Shaping a minibinder against Immunity protein 42

The starting design is a 72-residue minibinder set against Immunity protein 42 from Bacteroidales. All structures and changes in binding described here are a computational model's predictions, not measurements.

Target sequence: MIIGDPYKFAFWIDIVPEWNDDDSTWINGIFCLCINGKIYPCVATSTLNSEIPILLDGWYRYSMPCENEVLFQASKMDAVKNLLEITFPANGSEDYRYKLSTPTIEDNDVYSFVLDHNDEVRILVVTASYDNNSLEIDETKIDEITIRKSEMRSMISELDSFYQRMISNKQQCD

Starting design: MEVFYDPEDGTVYVYRHGRWHEIEADEEELEEAFEEFFKRLGFADPDEFDDPEDVQLFLYYFYLMKRYKRRR

Predicted starting complex, target first:
């Protein structure tokens, strides 16, 4: 199922029955970001009842999305470089206040961030992998979209509803 | 993924992006976080959560949530 507008910003979420054992406590499937008609990442197995709660908790229990006018207005290259330094610094503590991507998305070399300014959110995504213990940024691998914060909030609400139905259906089968 | 809890120093260790990351957690904090995690996943029975990989997934979740900033 697609939540949002795949030509702007959307979540692609599907349970894949063939990837799940009958008595498994985990629900495997697809969880990807759609940005400007592209899918991030293209191929990955995700544990949906781990990945989705991380995003929902970031949004509902934590301060996501965080306000940052400077990074909201920066070039995509400058924004991504700074966001990676804040989120995945070479030294010191990590700070996930801007992190949109979940662990499986990141394991597939995709990193995504969300910035709040006024009634809009700037969503950035970069495809990058480590080379010699450093992450090399190619500007051609950066994508971005700005949408209304109310649109993002509505999509998160729909994702939450999908998750609650998924967990409810699992419990009925038990 | 490489993640574990060392009860002697009260620390969760996570290996990611070429280095170890650390976050302090006592056993009471971990027990509270586990109850929240377990409830959120909708599991009916803690015995469903006995695979070593499941414990690693919980510890990783604990680390991740500690890196977000709580609302006030």
């Amino acid at each position: 199922m697609i939540i949002g507008d795949p030509y702007k910003f959307a979540f692609w979420i599907d349970i894949v029955p063939e990837w799940n054992d009958d008595d498994s406590t985990w629900i495997n499937g697809i969880f990807c970001l759609c940005i400007n008609g592209k899918i991030y990442p293209c191929v990955a197995t995700s544990t949906l009842n781990s990945e989705i709660p991380i995003l929902l908790d970031g949004w509902y229990r934590y301060s996501m999305p965080c306000e940052n006018e400077v990074l909201f207005q920066a070039s995509k290259m400058d924004a991504v470089k700074n966001l990676l330094e804040i989120t995945f610094p070479a030294n010191g503590s990590e700070d996930y206040r801007y992190k949109l991507s979940t662990p499986t998305i990141e394991d597939n070399d995709v990193y995504s961030f969300v910035l709040d300014h006024n009634d809009e959110v700037r969503i950035l995504v970069v495809t990058a992998s480590y080379d010699n213990n450093s992450l090399e940024i190619d500007e051609t691998k950066i994508d971005e979209i700005t949408i209304r914060k109310s649109e993002m909030r509505s999509m998160i609400s729909e994702l939450d509803s999908f998750y609650q139905r998924m967990i409810s259906n699992k419990q009925q089968c038990d | 993924m490489e993640v574990f809890y060392d009860p002697e120093d009260g620390t969760v260790y996570v290996y990611r992006h070429g280095r170890w990351h650390e976050i302090e957690a006592d056993e009471e904090e971990l027990e509270e976080a586990f109850e929240e995690f377990f409830k959120r996943l909708g599991f009916a029975d803690p015995d469903e959560f006995d695979d070593p990989e499941d414990v690693q997934l919980f510890l990783y979740y604990f680390y991740l949530m500690k890196r977000y900033k709580r609302r006030r």

The binder lays its second helix across the target's Ile54, Asp57, Tyr62, Tyr96 and Pro103. Residues from both binder helices and the loop between them gather around target Trp26, while the binder's strands reach the target loop from Phe88 to Glu94. Each step mutates the template, meaning the best design so far, and is compared with it.

Step 1 puts glutamine in place of Tyr60, lysine in place of Met65 and methionine in place of Arg67, and scores far below the template. The model cannot place this variant reliably, so only the old contacts can guide us. Binder Tyr60 touches target Pro103, and Arg67 lies against target Glu94 and Tyr96. Met65 nestles among target Ile54, Asp57 and Tyr62, where a charge may be costly to bury.

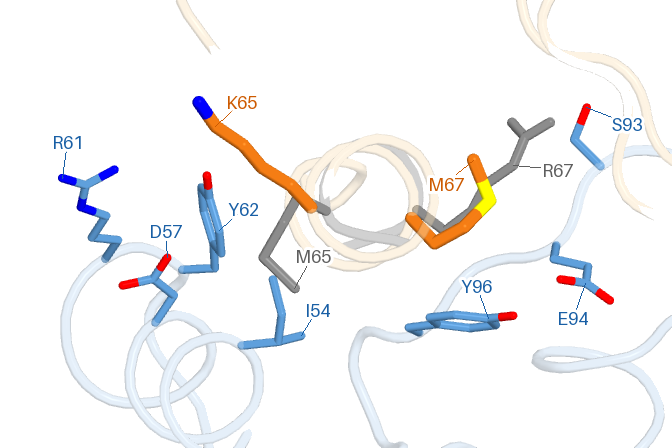
Methionine in place of Arg67 and lysine in place of Met65 near target Ile54, Asp57, Tyr62 and Tyr96, with old side chains gray, new ones orange and target residues blue. Only one of the repeated predictions is pictured each time, with dashes for its possible hydrogen bonds; the description keeps to bonds found in a majority of the models.

With leucine in place of Phe49 and glutamate in place of Tyr61, step 2 falls far below the template and has no dependable pose. The original Phe49 meets target Trp26, while Tyr61 touches target Ile54 and hydrogen-bonds to Asp57. Glutamate would bring a negative charge to that aspartate, a plausible source of repulsion.

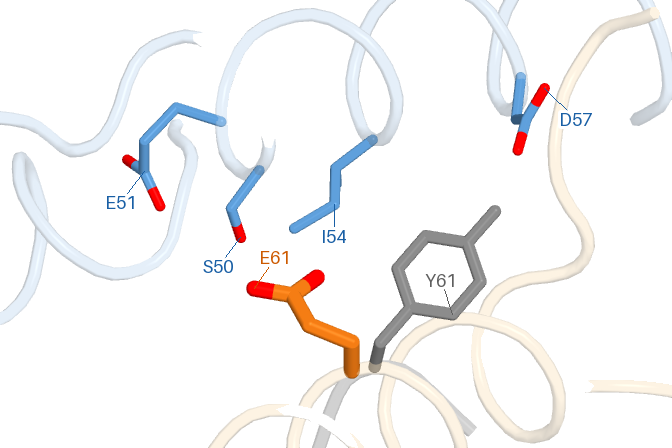
Glutamate in place of Tyr61, overlaid on the template's pose, near target Ile54 and Asp57.

Step 3 tries lysine in place of Leu41, glutamate in place of Asp54 and phenylalanine in place of Met65. It scores far below the template, its placement uncertain. Binder Leu41 and Asp54 both contact target Trp26, the aspartate through a hydrogen bond, so changing them could unsettle that patch. A rigid ring may also fit poorly where methionine bends.

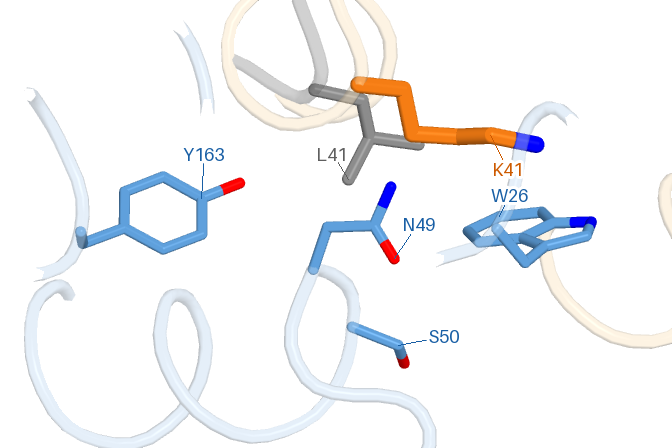
Lysine in place of Leu41, overlaid on the template's pose, near target Trp26 and Asn49.

Arginine in place of Glu36, valine in place of Arg67 and arginine in place of Tyr68 leave step 4 far below the template. The mutations remove a salt bridge to target Arg61 and alter two neighbours of target Tyr96. With no trustworthy pose, the cause stays open.

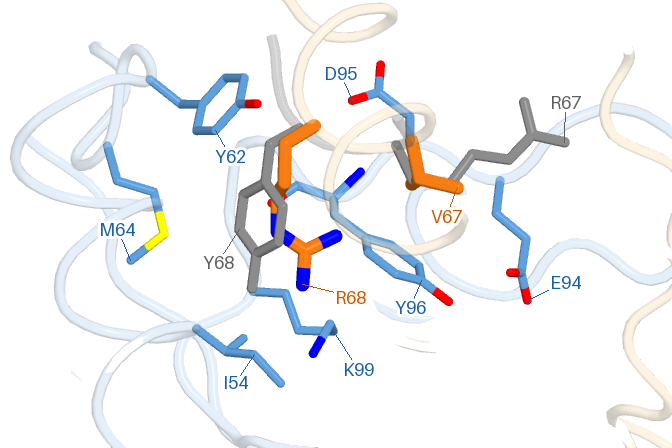
Arginine in place of Tyr68 and valine in place of Arg67, overlaid on the template's pose, near target Tyr62, Glu94 and Tyr96.

Step 5 pairs arginine in place of Glu36 with glutamate in place of Leu64, and scores level with the template. Binder Glu64 keeps leucine's contacts with target Ile54, Tyr96 and Pro103 and adds a salt bridge to Lys99, though it lies near the negative Glu106. Binder Arg36 trades its predecessor's salt bridge for a like-charged contact with target Arg61. Gains and losses may cancel, and the template stays.

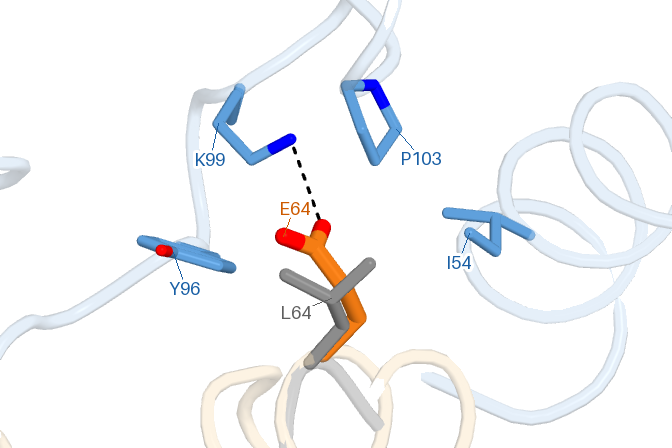
Glutamate in place of Leu64, among target Ile54, Tyr96, Lys99 and Pro103.

In step 6, lysine in place of Arg16, glycine in place of Met65 and glutamate in place of Arg70 score far below the template. No convincing pose emerges. Binder Arg16 pairs with target Glu106 in the template, and Arg70 touches target Tyr62. Glycine gives up Met65's side-chain contacts and tends to loosen a helix, which could contribute.

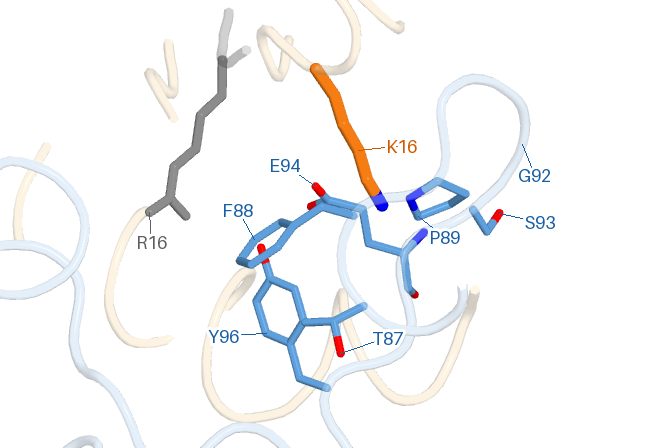
Lysine in place of Arg16, overlaid on the template's pose, near target Phe88, Glu94 and Tyr96.

Step 7 combines tyrosine in place of Leu57 with glutamate in place of Leu64, and scores above the template. Leucine at 57 reached only target Trp26, whereas tyrosine also meets Thr47 and Ser50 and hydrogen-bonds to Thr47. A ring with a polar tip seems well suited to this mixed surface. Binder Glu64 again pairs with target Lys99, although neither mutation is tested alone. Both enter the template.

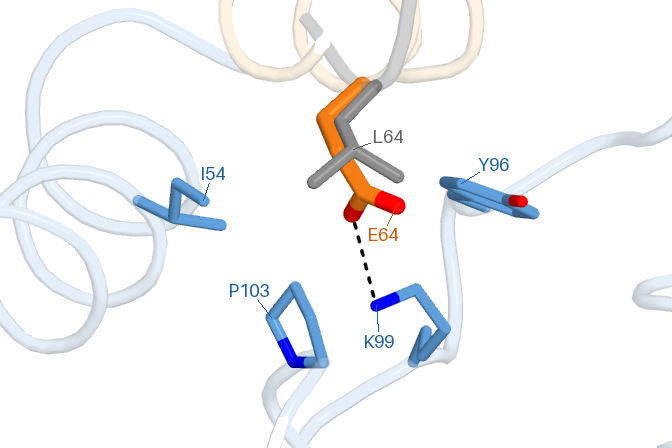
Glutamate in place of Leu64, beside target Lys99, Ile54, Tyr96 and Pro103.

Lysine in place of Phe43, alanine in place of Met65 and histidine in place of Arg71 make up step 8, which lands far below the template without a reliable pose. Binder Phe43 touches target Thr25, and Arg71 hydrogen-bonds to the target backbone around Tyr62. Alanine suits helices but would leave much of Met65's space empty.

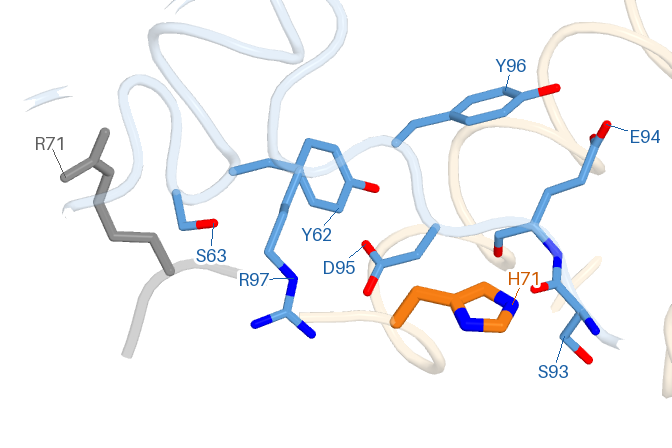
Histidine in place of Arg71, overlaid on the template's pose, near target Tyr62, Ser63 and Arg97.

Step 9 uses tyrosine in place of Arg16 and valine in place of Arg70. The score is far below the template's, and the pose is unresolved. By now binder Arg16 lies against target Phe88, pairs with Glu94 and hydrogen-bonds to Tyr96. Tyrosine cannot supply that salt bridge, but Arg70's contact with target Tyr62 is also at stake.

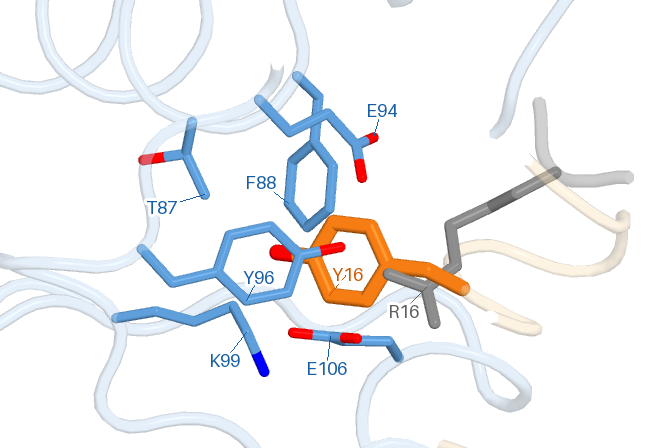
Tyrosine in place of Arg16, overlaid on the template's pose, near target Phe88, Glu94 and Tyr96.

For step 10, phenylalanine in place of Arg19, glutamine in place of Glu36 and arginine in place of Tyr57 give a score far below the template's. The model finds no settled arrangement. Phenylalanine's side chain cannot reproduce Arg19's hydrogen bonds to the backbone of target Pro89, Ala90 and Gly92. The ring beside target Trp26 and the salt bridge to target Arg61 go too.

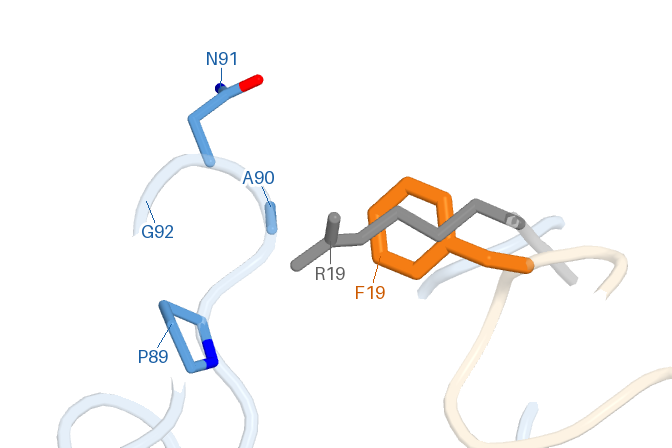
Phenylalanine in place of Arg19, by target Pro89, Ala90, Asn91 and Gly92.

Step 11, with tryptophan in place of Glu64 and glutamine in place of Met65, scores far below the template and cannot be placed with confidence. Tryptophan forfeits the salt bridge to target Lys99 and may crowd the site. Glutamine is close to methionine in size but more polar, perhaps too polar beside target Ile54.

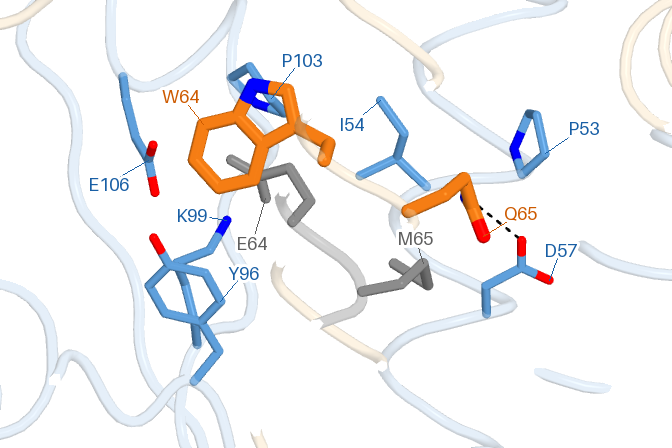
Tryptophan in place of Glu64 and glutamine in place of Met65, near target Ile54, Asp57, Tyr96 and Lys99.

Tyrosine in place of Phe37 and arginine in place of Glu64 take step 12 far below the template, again with an uncertain pose. Binder Phe37 touches target Trp26, where an added hydroxyl might not fit. Arginine would face target Lys99 with a matching charge, and either change could be responsible.

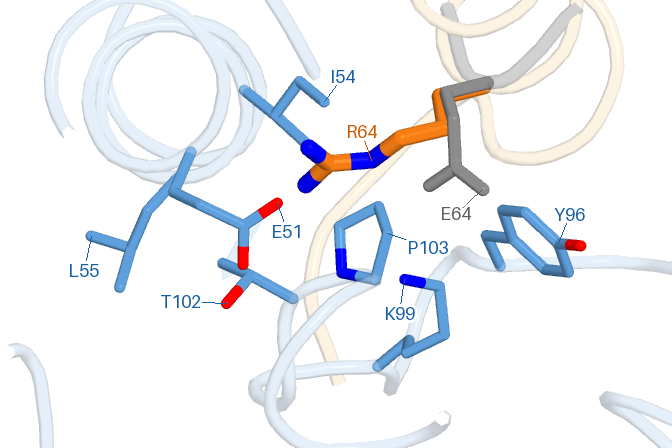
Arginine in place of Glu64, overlaid on the template's pose, near target Ile54, Tyr96 and Lys99.

Step 13 brings valine in place of Arg67 and serine in place of Arg71, and scores above the template. Valine keeps contact with target Glu94 and Tyr96, though the backbone hydrogen bond to Tyr96 is lost. Position 71 leaves the target's Tyr62 region, and the serine hydrogen-bonds to target Asp95, Arg97 and the backbone of Tyr96. The binder's tail appears to settle against this loop, perhaps helped by smaller side chains. Both mutations are kept.

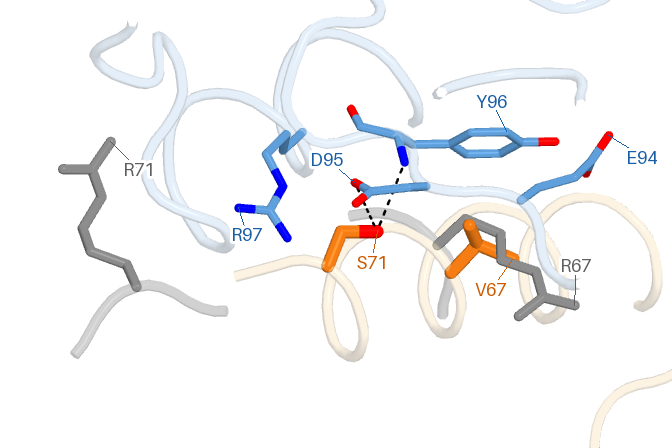
Serine in place of Arg71 and valine in place of Arg67, with the old binder overlaid on the new pose, by target Glu94, Asp95, Tyr96 and Arg97.

With arginine in place of each of His21, Glu36 and Tyr68, step 14 scores above the template. Histidine merely touched target Glu94, while Arg21 forms a salt bridge with it and takes over binder Arg19's hydrogen bond to the backbone of target Pro89. Binder Arg68 keeps tyrosine's contacts with target Gly58, Tyr62 and Tyr96 and bonds to the backbone of both Tyr96 and Lys99. These gains may offset the like charges of Arg68 near target Lys99 and Arg36 near target Arg61. All three are carried forward. The template now holds every mutation from step 4, so their effect evidently depends on the surrounding sequence.

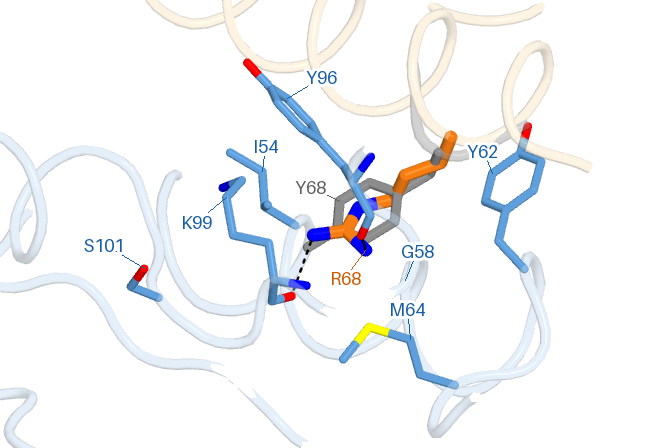
Arginine in place of Tyr68, among target Gly58, Tyr62, Tyr96 and Lys99.

Step 15 sets histidine in place of Arg21, leucine in place of Arg36 and isoleucine in place of Tyr60, and scores about even with the template. The salt bridge from position 21 to target Glu94 disappears, but binder Arg19 regains contacts with target Asn91 and Gly92. Leucine touches target Arg61 without repelling it, and isoleucine still meets target Pro103. These changes may balance, and the template stands.

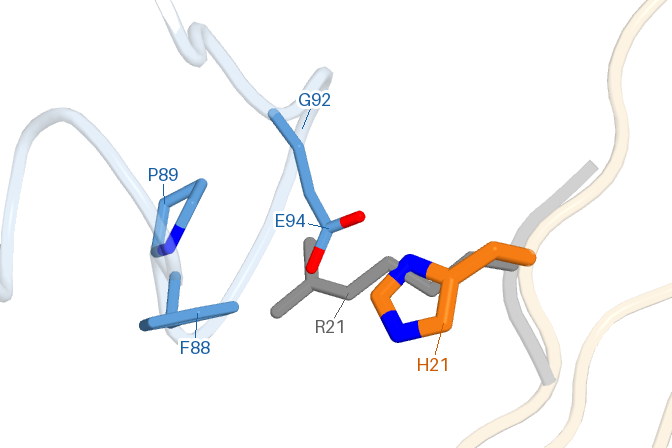
Histidine in place of Arg21, near target Phe88, Pro89 and Glu94.

Arginine in place of Met1 and glutamate in place of Gly10 leave step 16 scoring much the same as the template. Methionine only grazed target Pro103 and Asp107, whereas arginine rests against both and forms a salt bridge with Asp107. Position 10 has no lasting target contact either way. An exposed salt bridge at a chain end may be worth little, and neither mutation is kept.

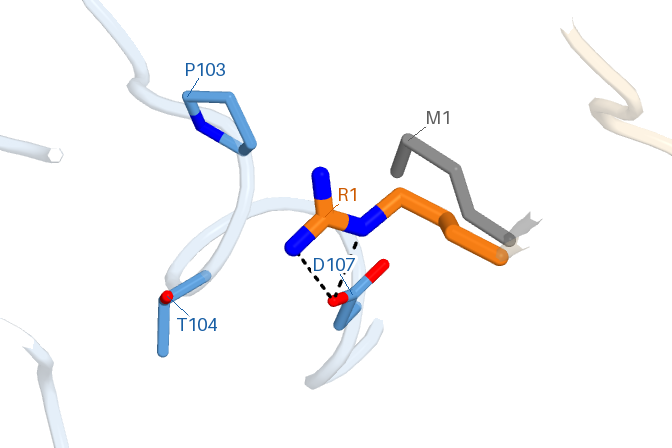
Arginine in place of Met1, near target Pro103 and Asp107.

The best design is the one from step 14, which scores far above the start and has a confidently predicted interface. Its new residues are Arg21, Arg36, Tyr57, Glu64, Val67, Arg68 and Ser71.

Final design: MEVFYDPEDGTVYVYRHGRWREIEADEEELEEAFERFFKRLGFADPDEFDDPEDVQYFLYYFYEMKVRKRSR

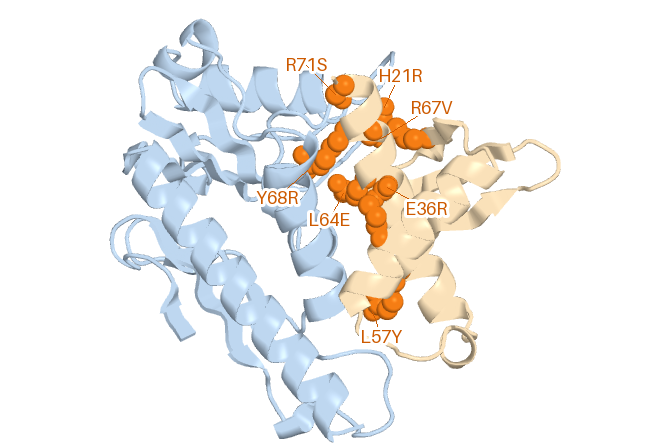
The whole final complex, with the target pale blue, the binder pale orange and side chains that differ from the start as orange spheres.

Because the mutations came in groups, preferences at single positions are inferences. Around target Trp26, the predictions favor a largely hydrophobic cradle of binder Phe37, Leu41, Phe49 and Tyr57, with hydrogen bonds from Asp54 and from the tyrosine to target Thr47. Over target Ile54 and Asp57 they favor binder Tyr61 and the flexible, nonpolar Met65, with Arg40 pairing with the aspartate. Every variant that replaces Met65 scores far below its template.

Along the target stretch from Phe88 to Lys99, the predictions favor arginines at binder positions 16, 19 and 21 for the acid Glu94 and the loop's backbone, glutamate at 64 facing Lys99, and Val67, Arg68 and Ser71 around Tyr96. Binder positions 1, 10, 36 and 60 look more tolerant. The changes to avoid appear to be an acid at 61, a large aromatic or positive residue at 64, loss of Met65 or Arg16, and new charges in the hydrophobic cradle around target Trp26.